# Antibody variants against a winged helix DNA-binding protein

The target was a winged helix DNA-binding protein from Cytophagales, possibly a single domain of it: MITDKETELRGKISERMGKLSIFTINHVGHLMGKKANRELIRSGFKLQIEQLPILFTVYFSGTDLPSQQEIANLIQKDKSGIQRSIRTLERDGYLRIVADEIDRRKNLIQLTPAGKMVVEKIIEEAEKIDKQVTDQLSAEELHTFMTTLRKISSLLGE

The starting antibody Fv, numbered sequentially along its heavy (H:) and light (L:) chains: VH: EVQLVESGAEVKKPGSSVKVSCKASGYAFRLYDIHWVRQAPGQGLEWMGGIVIRRDLAYYAQKFQGRVTITADESTSTAYMELSSLRSEDTAVYYCARFPWWIGINRGVWGQGTTVTVSS VL: QSALTQPASVSGSLGQSVTISCTGTSSDVGKLDLVSWYQQHPGKAPNLMIYENKRASGVSNRFSGSKSGNTASLTISGLQAEDEADYYCSSEAEPYQIVFGGGTKLTVL

Structure prediction before any mutation:
């Protein structure tokens, strides 16, 4: 049980952290992650939330399939960790490794139908939430919001 | 292969309109913006406008406000740019482009360009 | 005249480095924000090289972008003959408004 003094201290900390834009962004990201995880569970997918970035990277690459190294670079993780995750995802039936038509020594990563379905269901949930939020914004407000997020991303990227 | 393929070259008279199409393939069309950029002979690149496809929200360079209309059809994965009240100085190559996003492979996808010639 | 100023031409010898500048104005239209760089060979569509100081996928590490104050720079090291092209910067300083620089012709000697 939390004492009255601890409750007051937590209130002061929460108020101060609520004024920091980066903490607010992280909180929204956490809420979105919870919704994505709920959809994984509801749909019966055998995935950990930490594996989604690989699947998303491949999905948003379209038919320009990425290599394992390109995925590691885009996600900003070491190649050996990405290789292990790709093997796990391949074993579990969400992606497959295919040879490049031009350089057959180069291995490219492709989603299976199951992998594509996972990503598309998470995008569908994200679109529903996005609509709920953005229906409350004018076109100008939405653009300013998105531009500000791009600037923050650029300042924090590397 | 991620591609944008534009409609063929056009010859137009002053005062008429032109509508250029841009068919996308190899990616989730509705999830990316499409932009239109033109280039007059011997000149630089000039941005005309773009569209947020999933919201059907077009936006335009101030210079082209009132003359340009940008639309998209998700069912055919095709974007369109229509320029009205054509003048000789509108003679240019018109490109559609998908600008980069931070997720996935981003190579900058451009159409091959559509030559529009405006002559009397 | 473009709101982003680039030199009309630059040159460098094979194996050397060159830097192409892109300078904005103090006006909202000409400010530098969300800067990108494009390469265009004659008769071809532009090709994205740099997006917000990051290399586009598949672009050689010989290309790098930077920004300081109201000037963005594209640096090409180890010049090769195929680098001879026109180069454009772009900016999105105002919401829903993109502006290109006038372009720079790179000649490789």
């Amino acid at each position: 049980m939390i004492t009255d003094k601890e409750t007051e201290l937590r209130g002061k900390i929460s108020e101060r952290m609520g004024k920091l834009s980066i903490f607010t962004i992280n909180h929204v990201g956490h809420l979105m992650g919870k919704k994505a995880n709920r959809e994984l569970i509801r749909s019966g997918f055998k995935l950990q939330i930490e594996q989604l970035p690989i699947l998303f990277t491949v999905y948003f690459s379209g038919t320009d399939l990425p290599s394992q190294q390109e995925i590691a670079n885009l996600i900003q993780k070491d190649k050996s960790g990405i290789q292990r995750s790709i093997r796990t995802l391949e074993r579990d039936g969400y992606l497959r490794i295919v040879a490049d038509e031009i350089d057959r020594r180069k291995n490219l990563i492709q989603l299976t139908p199951a992998g594509k379905m996972v990503v598309e269901k998470i995008i569908e949930e994200a679109e529903k939430i996005d609509k709920q939020v953005t229906d409350q914004l004018s076109a100008e407000e939405l653009h300013t919001f998105m531009t500000t997020l791009r600037k923050i991303s650029s300042l924090l990227g590397e | 292969e991620v591609q944008l393929v534009e409609s063929g070259a056009e010859v137009k008279k002053p005062g008429s309109s032109v509508k250029v199409s841009c068919k996308a393939s190899g990616y989730a069309f509705r999830l990316y913006d499409i932009h239109w950029v033109r280039q007059a002979p011997g000149q630089g690149l000039e941005w005309m406008g773009g569209i947020v496809i999933r919201r059907d929200l077009a936006y335009y360079a101030q210079k082209f406000q009132g003359r340009v209309t940008i639309t998209a059809d998700e069912s055919t994965s095709t974007a369109y740019m229509e320029l009205s009240s054509l003048r000789s100085e509108d003679t240019a190559v018109y490109y559609c482009a998908r600008f980069p996003w931070w997720i996935g492979i981003n190579r900058g996808v451009w159409g091959q360009g559509t030559t529009v010639t405006v002559s009397s | 005249q473009s709101a982003l100023t680039q030199p009309a031409s630059v040159s460098g010898s094979l194996g050397q480095s060159v830097t192409i500048s892109c300078t904005g104005t103090s006006s909202d239209v000409g400010k530098l924000d969300l800067v990108s760089w494009y390469q265009q060979h004659p008769g071809k569509a532009p090709n994205l090289m740099i997006y917000e100081n990051k290399r586009a996928s598949g672009v050689s590490n010989r290309f790098s972008g930077s920004k300081s104050g109201n000037t963005a720079s594209l640096t090409i090291s180890g010049l090769q003959a195929e680098d001879e092209a026109d180069y454009y910067c772009s900016s999105e300083a105002e919401p829903y408004q993109i502006v290109f620089g006038g372009g720079t012709k790179l000649t490789v000697l």

All structures and binding effects here are model predictions, and experiments might show something different.

## L:Y96F

In CDR-L3, L:Y96 rested against target H143 and hydrogen-bonded to it through its own backbone. The mutation to phenylalanine, which removed only the hydroxyl, was predicted to be severely damaging. The model could not place the variant reliably. The contacts did not explain this, since phenylalanine retains both ring and backbone, and the starting design remained the template for further mutations.

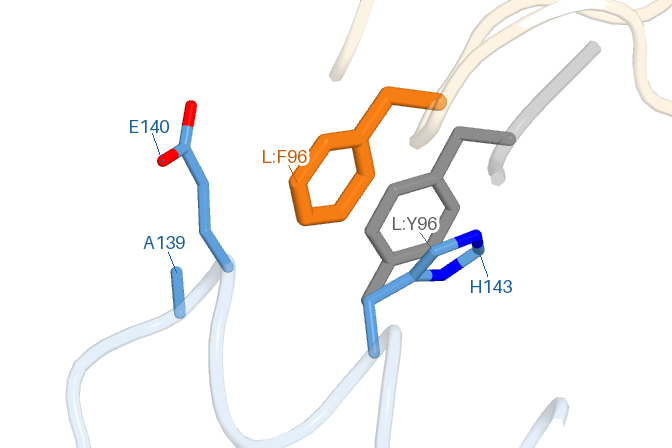
L:Y96F beside target A139, E140 and H143, with the old side chain gray, the new one orange and target residues blue. Dashes in these pictures mark polar contacts in a single prediction; the text follows the consensus of the predictions, so the two can differ.

## H:G104F

H:G104, in CDR-H3, only grazed target T57, F60, S61 and L74. With phenylalanine there, the variant ranked far higher and became the template.

The ring settled against target F56, probably filling hydrophobic space that glycine had left empty. Elsewhere, H:W102 and L:E52 gained contact with target R150, and L:N53 hydrogen-bonded to target S154. In exchange, H:R55 let go of target L142, and H:I105 lost its backbone hydrogen bond to target S61 and its contact with P66.

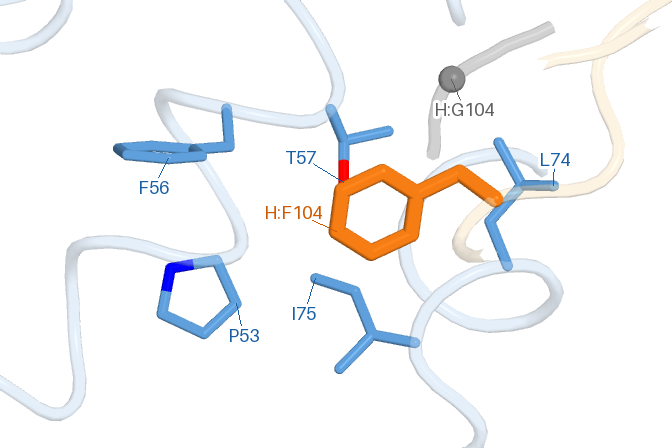
H:G104F among target P53, F56, T57, L74 and I75, with the old binder laid onto the new pose.

## L:L34V

The CDR-L1 leucine L:L34 lay against target R150 and K151. Shortening it to valine made the antibody much less likely to bind, by the model, and no dependable pose emerged. Arginine and lysine have long hydrocarbon stems, which leucine may reach more easily than valine does.

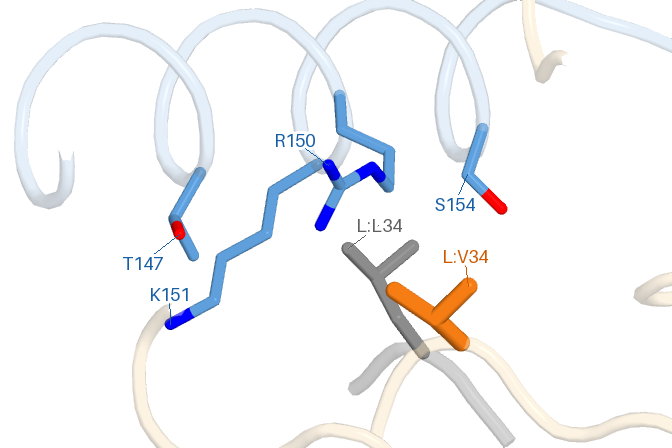
L:L34V near target T147, R150, K151 and S154.

## H:A28I

Isoleucine added bulk at H:A28, a CDR-H1 residue touching target Y59. The mutation was expected to hurt.

Isoleucine reached target I123 as well as Y59, and H:L31 picked up target E127, but the pose shifted. H:V2 lost its hold on target D64, and H:G26 its backbone-to-backbone hydrogen bond with target T63. The larger side chain seemed to gain local packing at the expense of nearby anchors.

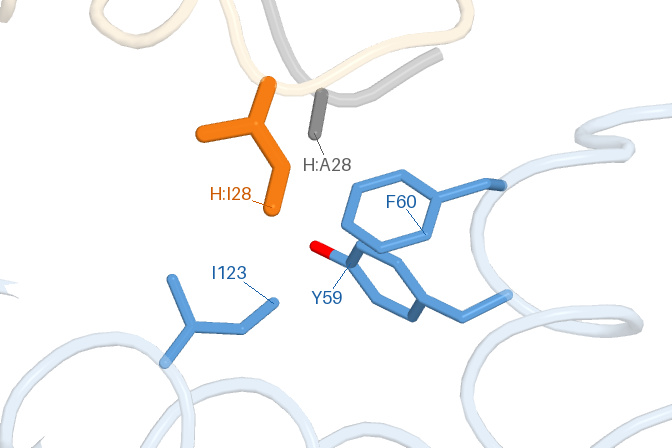
H:A28I beside target Y59, F60 and I123.

## L:D33Y

L:D33, in CDR-L1, sat against target K151 and formed a salt bridge with it. The variant carrying tyrosine instead ranked lower than the template. The ring found no lasting partner, while L:E52 and L:E92 stopped packing against target R150 and H143, respectively. Losing the negative charge opposite the lysine was the likely cost.

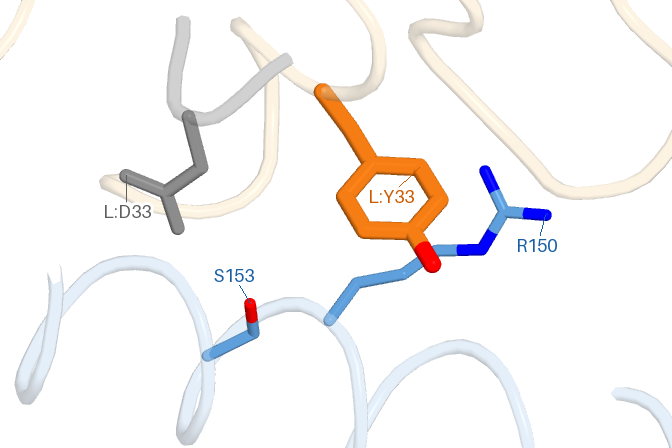
L:D33Y with target R150 and S153, the old binder superimposed on the new pose.

## H:R54G

Glycine removed the side chain of H:R54, which formed a salt bridge from CDR-H2 to target D130. This was predicted to be highly damaging, and the model found no convincing complex. The lost charge pair probably mattered, although glycine may also have loosened the loop.

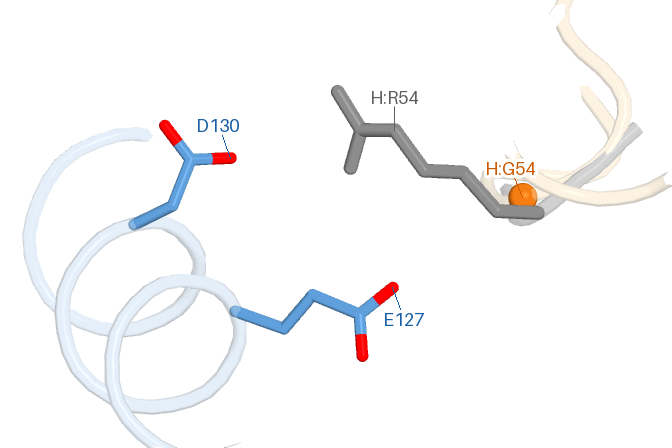
H:R54G opposite target E127 and D130.

## H:R55Y

The next CDR-H2 residue, H:R55, hydrogen-bonded to target T134. Exchanging it for tyrosine left the antibody less likely to bind, by the model.

Tyrosine bonded to target D130 instead, and the packing of L:E52 against target R150 and of L:E92 against target H143 disappeared. A flexible, positive side chain may suit this acidic neighborhood better than a rigid, neutral ring.

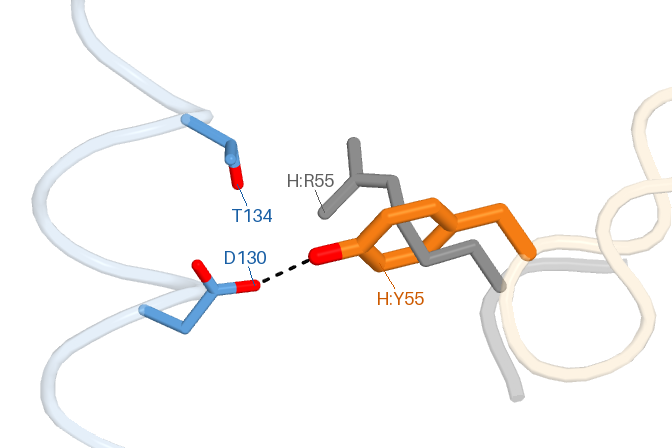
H:R55Y near target D130 and T134.

## H:Y32V

In CDR-H1, H:Y32 leaned on target F60 and hydrogen-bonded to its backbone. A change to valine was expected to hurt. The new residue made no stable contact with the target, presumably because it was too short and had no polar group to offer.

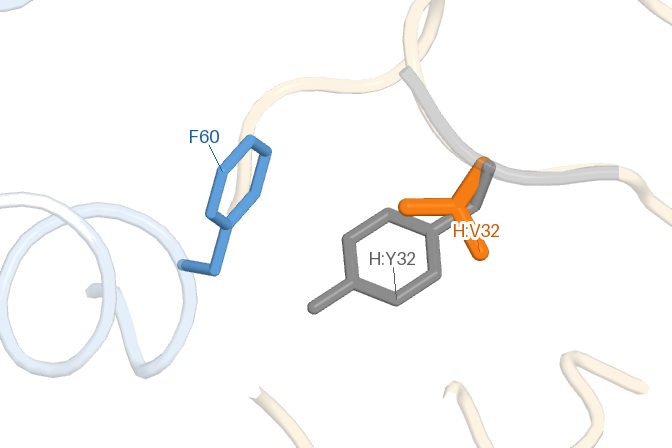
H:Y32V beside target F60.

## H:Y32H

Histidine offered a smaller, polar ring in place of the same tyrosine at target F60. This variant ranked far below the template and had no reliable pose. Like valine, histidine probably could not span the distance to the target backbone, though the contacts left its larger penalty unexplained.

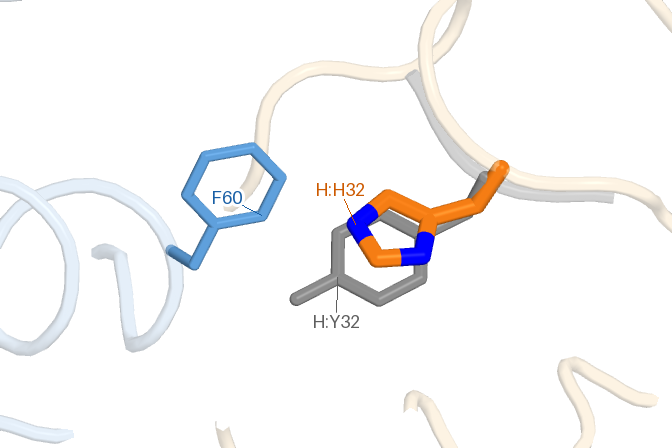
H:Y32H beside target F60, with the variant laid onto the template's pose.

## L:D33R

Arginine reversed the charge of L:D33, the CDR-L1 salt-bridge partner of target K151. The mutation was predicted to be damaging. It put a positive charge close to the lysine, and renewed contact between H:R55 and target L142 did not compensate. Together with the tyrosine variant, this suggested that the position needed an acid.

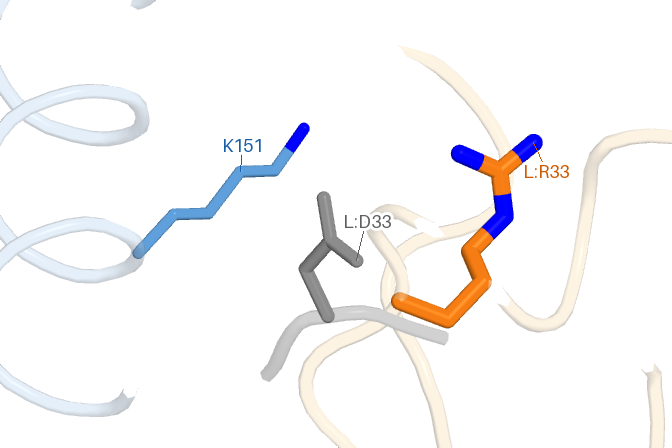
L:D33R next to target K151.

## H:R107I

H:R107 formed a salt bridge from CDR-H3 to D64, in a target loop. With isoleucine there, the model judged binding far less likely and could not settle on a pose. A branched hydrocarbon cannot pair with a carboxylate, so losing the polar link was a plausible cause.

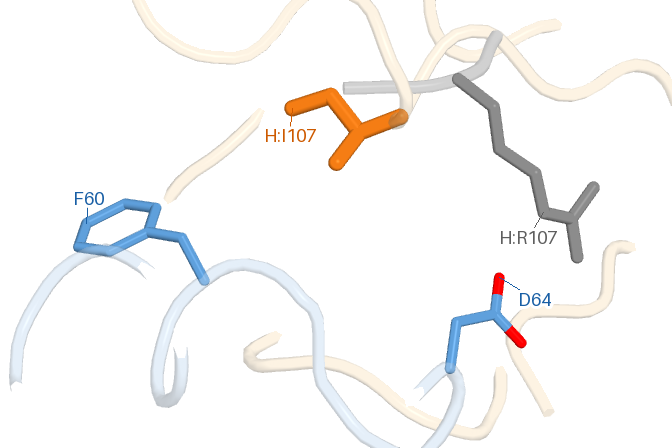
H:R107I near target F60 and D64, with the variant overlaid on the template's pose.

## L:Y96W

In the current template, L:Y96 of CDR-L3 touched target A139 and H143. Enlarging it to tryptophan was predicted to be tolerated, with about the same ranking. The indole kept those contacts and hydrogen-bonded to the backbone of target A139. There appeared to be room for a larger ring but little benefit, and the template kept tyrosine.

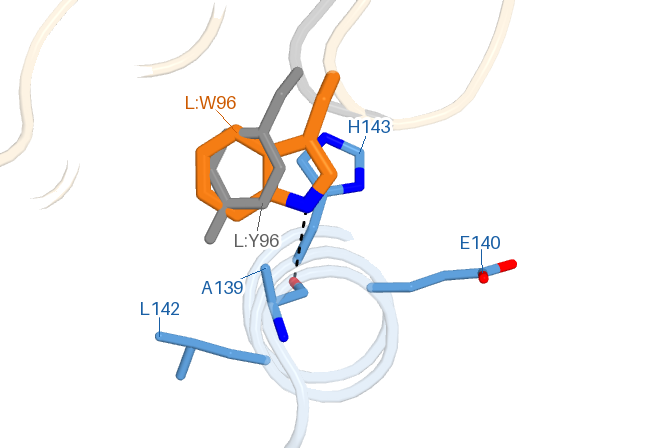
L:Y96W among target A139, E140, L142 and H143.

## H:R107A

Alanine trimmed H:R107, the partner of target D64, to a methyl group. This was expected to hurt badly, and no trustworthy pose resulted. Since small and bulky nonpolar replacements fared alike, the likely problem was the absence of arginine's charge and reach.

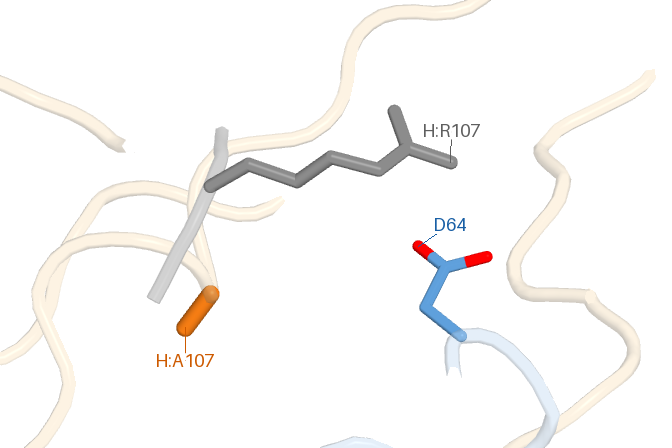
H:R107A near target D64, with the variant placed on the template's pose.

## H:L31F

H:L31, in CDR-H1, nestled against target F60 and I123. Phenylalanine at this position was predicted to be advantageous, and it joined H:G104F in the template.

The ring kept leucine's partners and extended to target E127, probably covering this largely hydrophobic patch more fully. The salt bridge between H:R107 and target D64 was lost, suggesting that the arginine's value went beyond that particular pairing.

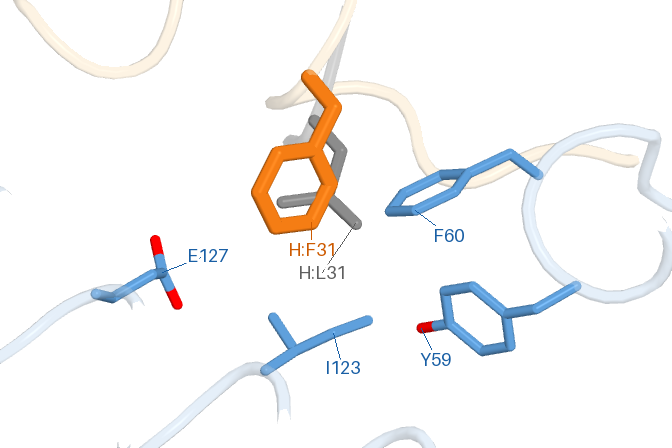
H:L31F among target Y59, F60, I123 and E127.

## H:G26S

H:G26 used its backbone to hydrogen-bond CDR-H1 to target T63. Given a serine there, the variant ranked lower.

Serine merely brushed target G62. H:Y27 gained contact with target Y59 and K116, but H:Y32 lost its hydrogen bond to the backbone of target F60. Glycine's small size or conformational freedom may have let the backbones approach closely.

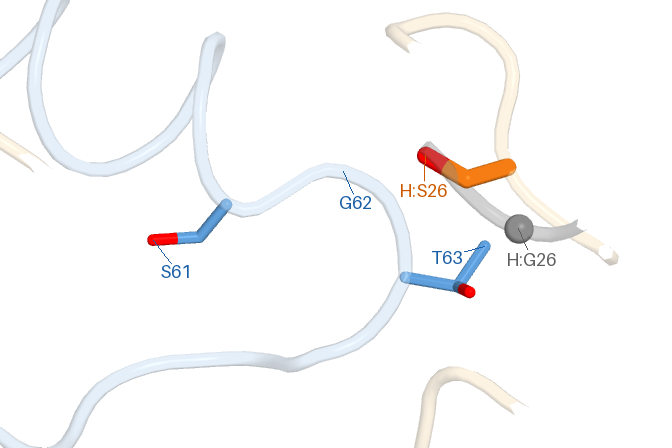
H:G26S beside target S61, G62 and T63.

## L:Y96F on the updated template

By now, L:Y96 hydrogen-bonded to the backbone of target A139 and lay against H143. Phenylalanine was tried again, this time alongside H:G104F and H:L31F. It was expected to help and was carried forward.

The ring packed along target A139, E140 and H143. Farther away, H:W102 reached target L149, H:I105 met target T57, and L:K54 hydrogen-bonded to target S153. The heavy-chain mutations may have steadied a pose that suited a plain ring, but no variant isolated which was responsible for the reversal.

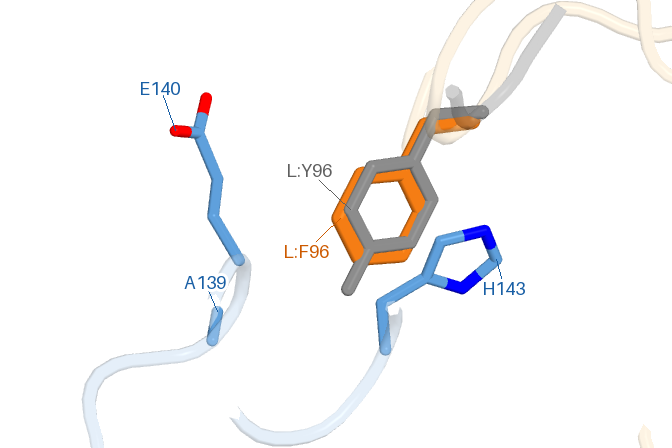
L:Y96F alongside target A139, E140 and H143.

## H:L31F+H:G104F+L:Y96F

The best design combined these mutations, ranked far higher than the start and had a confidently predicted interface.

Its sequence: VH: EVQLVESGAEVKKPGSSVKVSCKASGYAFRFYDIHWVRQAPGQGLEWMGGIVIRRDLAYYAQKFQGRVTITADESTSTAYMELSSLRSEDTAVYYCARFPWWIFINRGVWGQGTTVTVSS VL: QSALTQPASVSGSLGQSVTISCTGTSSDVGKLDLVSWYQQHPGKAPNLMIYENKRASGVSNRFSGSKSGNTASLTISGLQAEDEADYYCSSEAEPFQIVFGGGTKLTVL

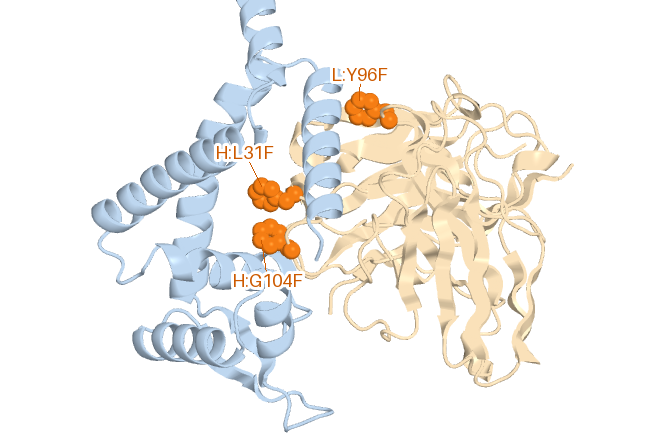
The whole complex, with the target pale blue, the antibody pale orange and the H:L31F+H:G104F+L:Y96F side chains as orange spheres.

## What this target wants from a binder

The predictions favored aromatic rings against the target's helices. H:F104 brought the largest gain and ended up against target F56, T57 and F60, while H:F31 covered target F60, I123 and E127. H:Y32 supplied a hydrogen bond to the backbone of target F60. L:F96 suited the surface around target H143, but only in the improved background, so a rejected mutation can merit another try.

Around those rings, the model preferred complementary charges and sufficient reach: an acid at L:D33 for target K151, arginine at H:R54 for target E127 and D130, and leucine at L:L34 against target R150 and K151. Arginine was also favored at H:R55, by target T134, and at H:R107, which finally paired with target E70 and the backbone of D64.

The predictions argued against removing or reversing those charges, shortening H:Y32 or L:L34, and adding bulk at H:G26 or H:A28, where small residues appeared to preserve the backbone hydrogen bonding to target T63.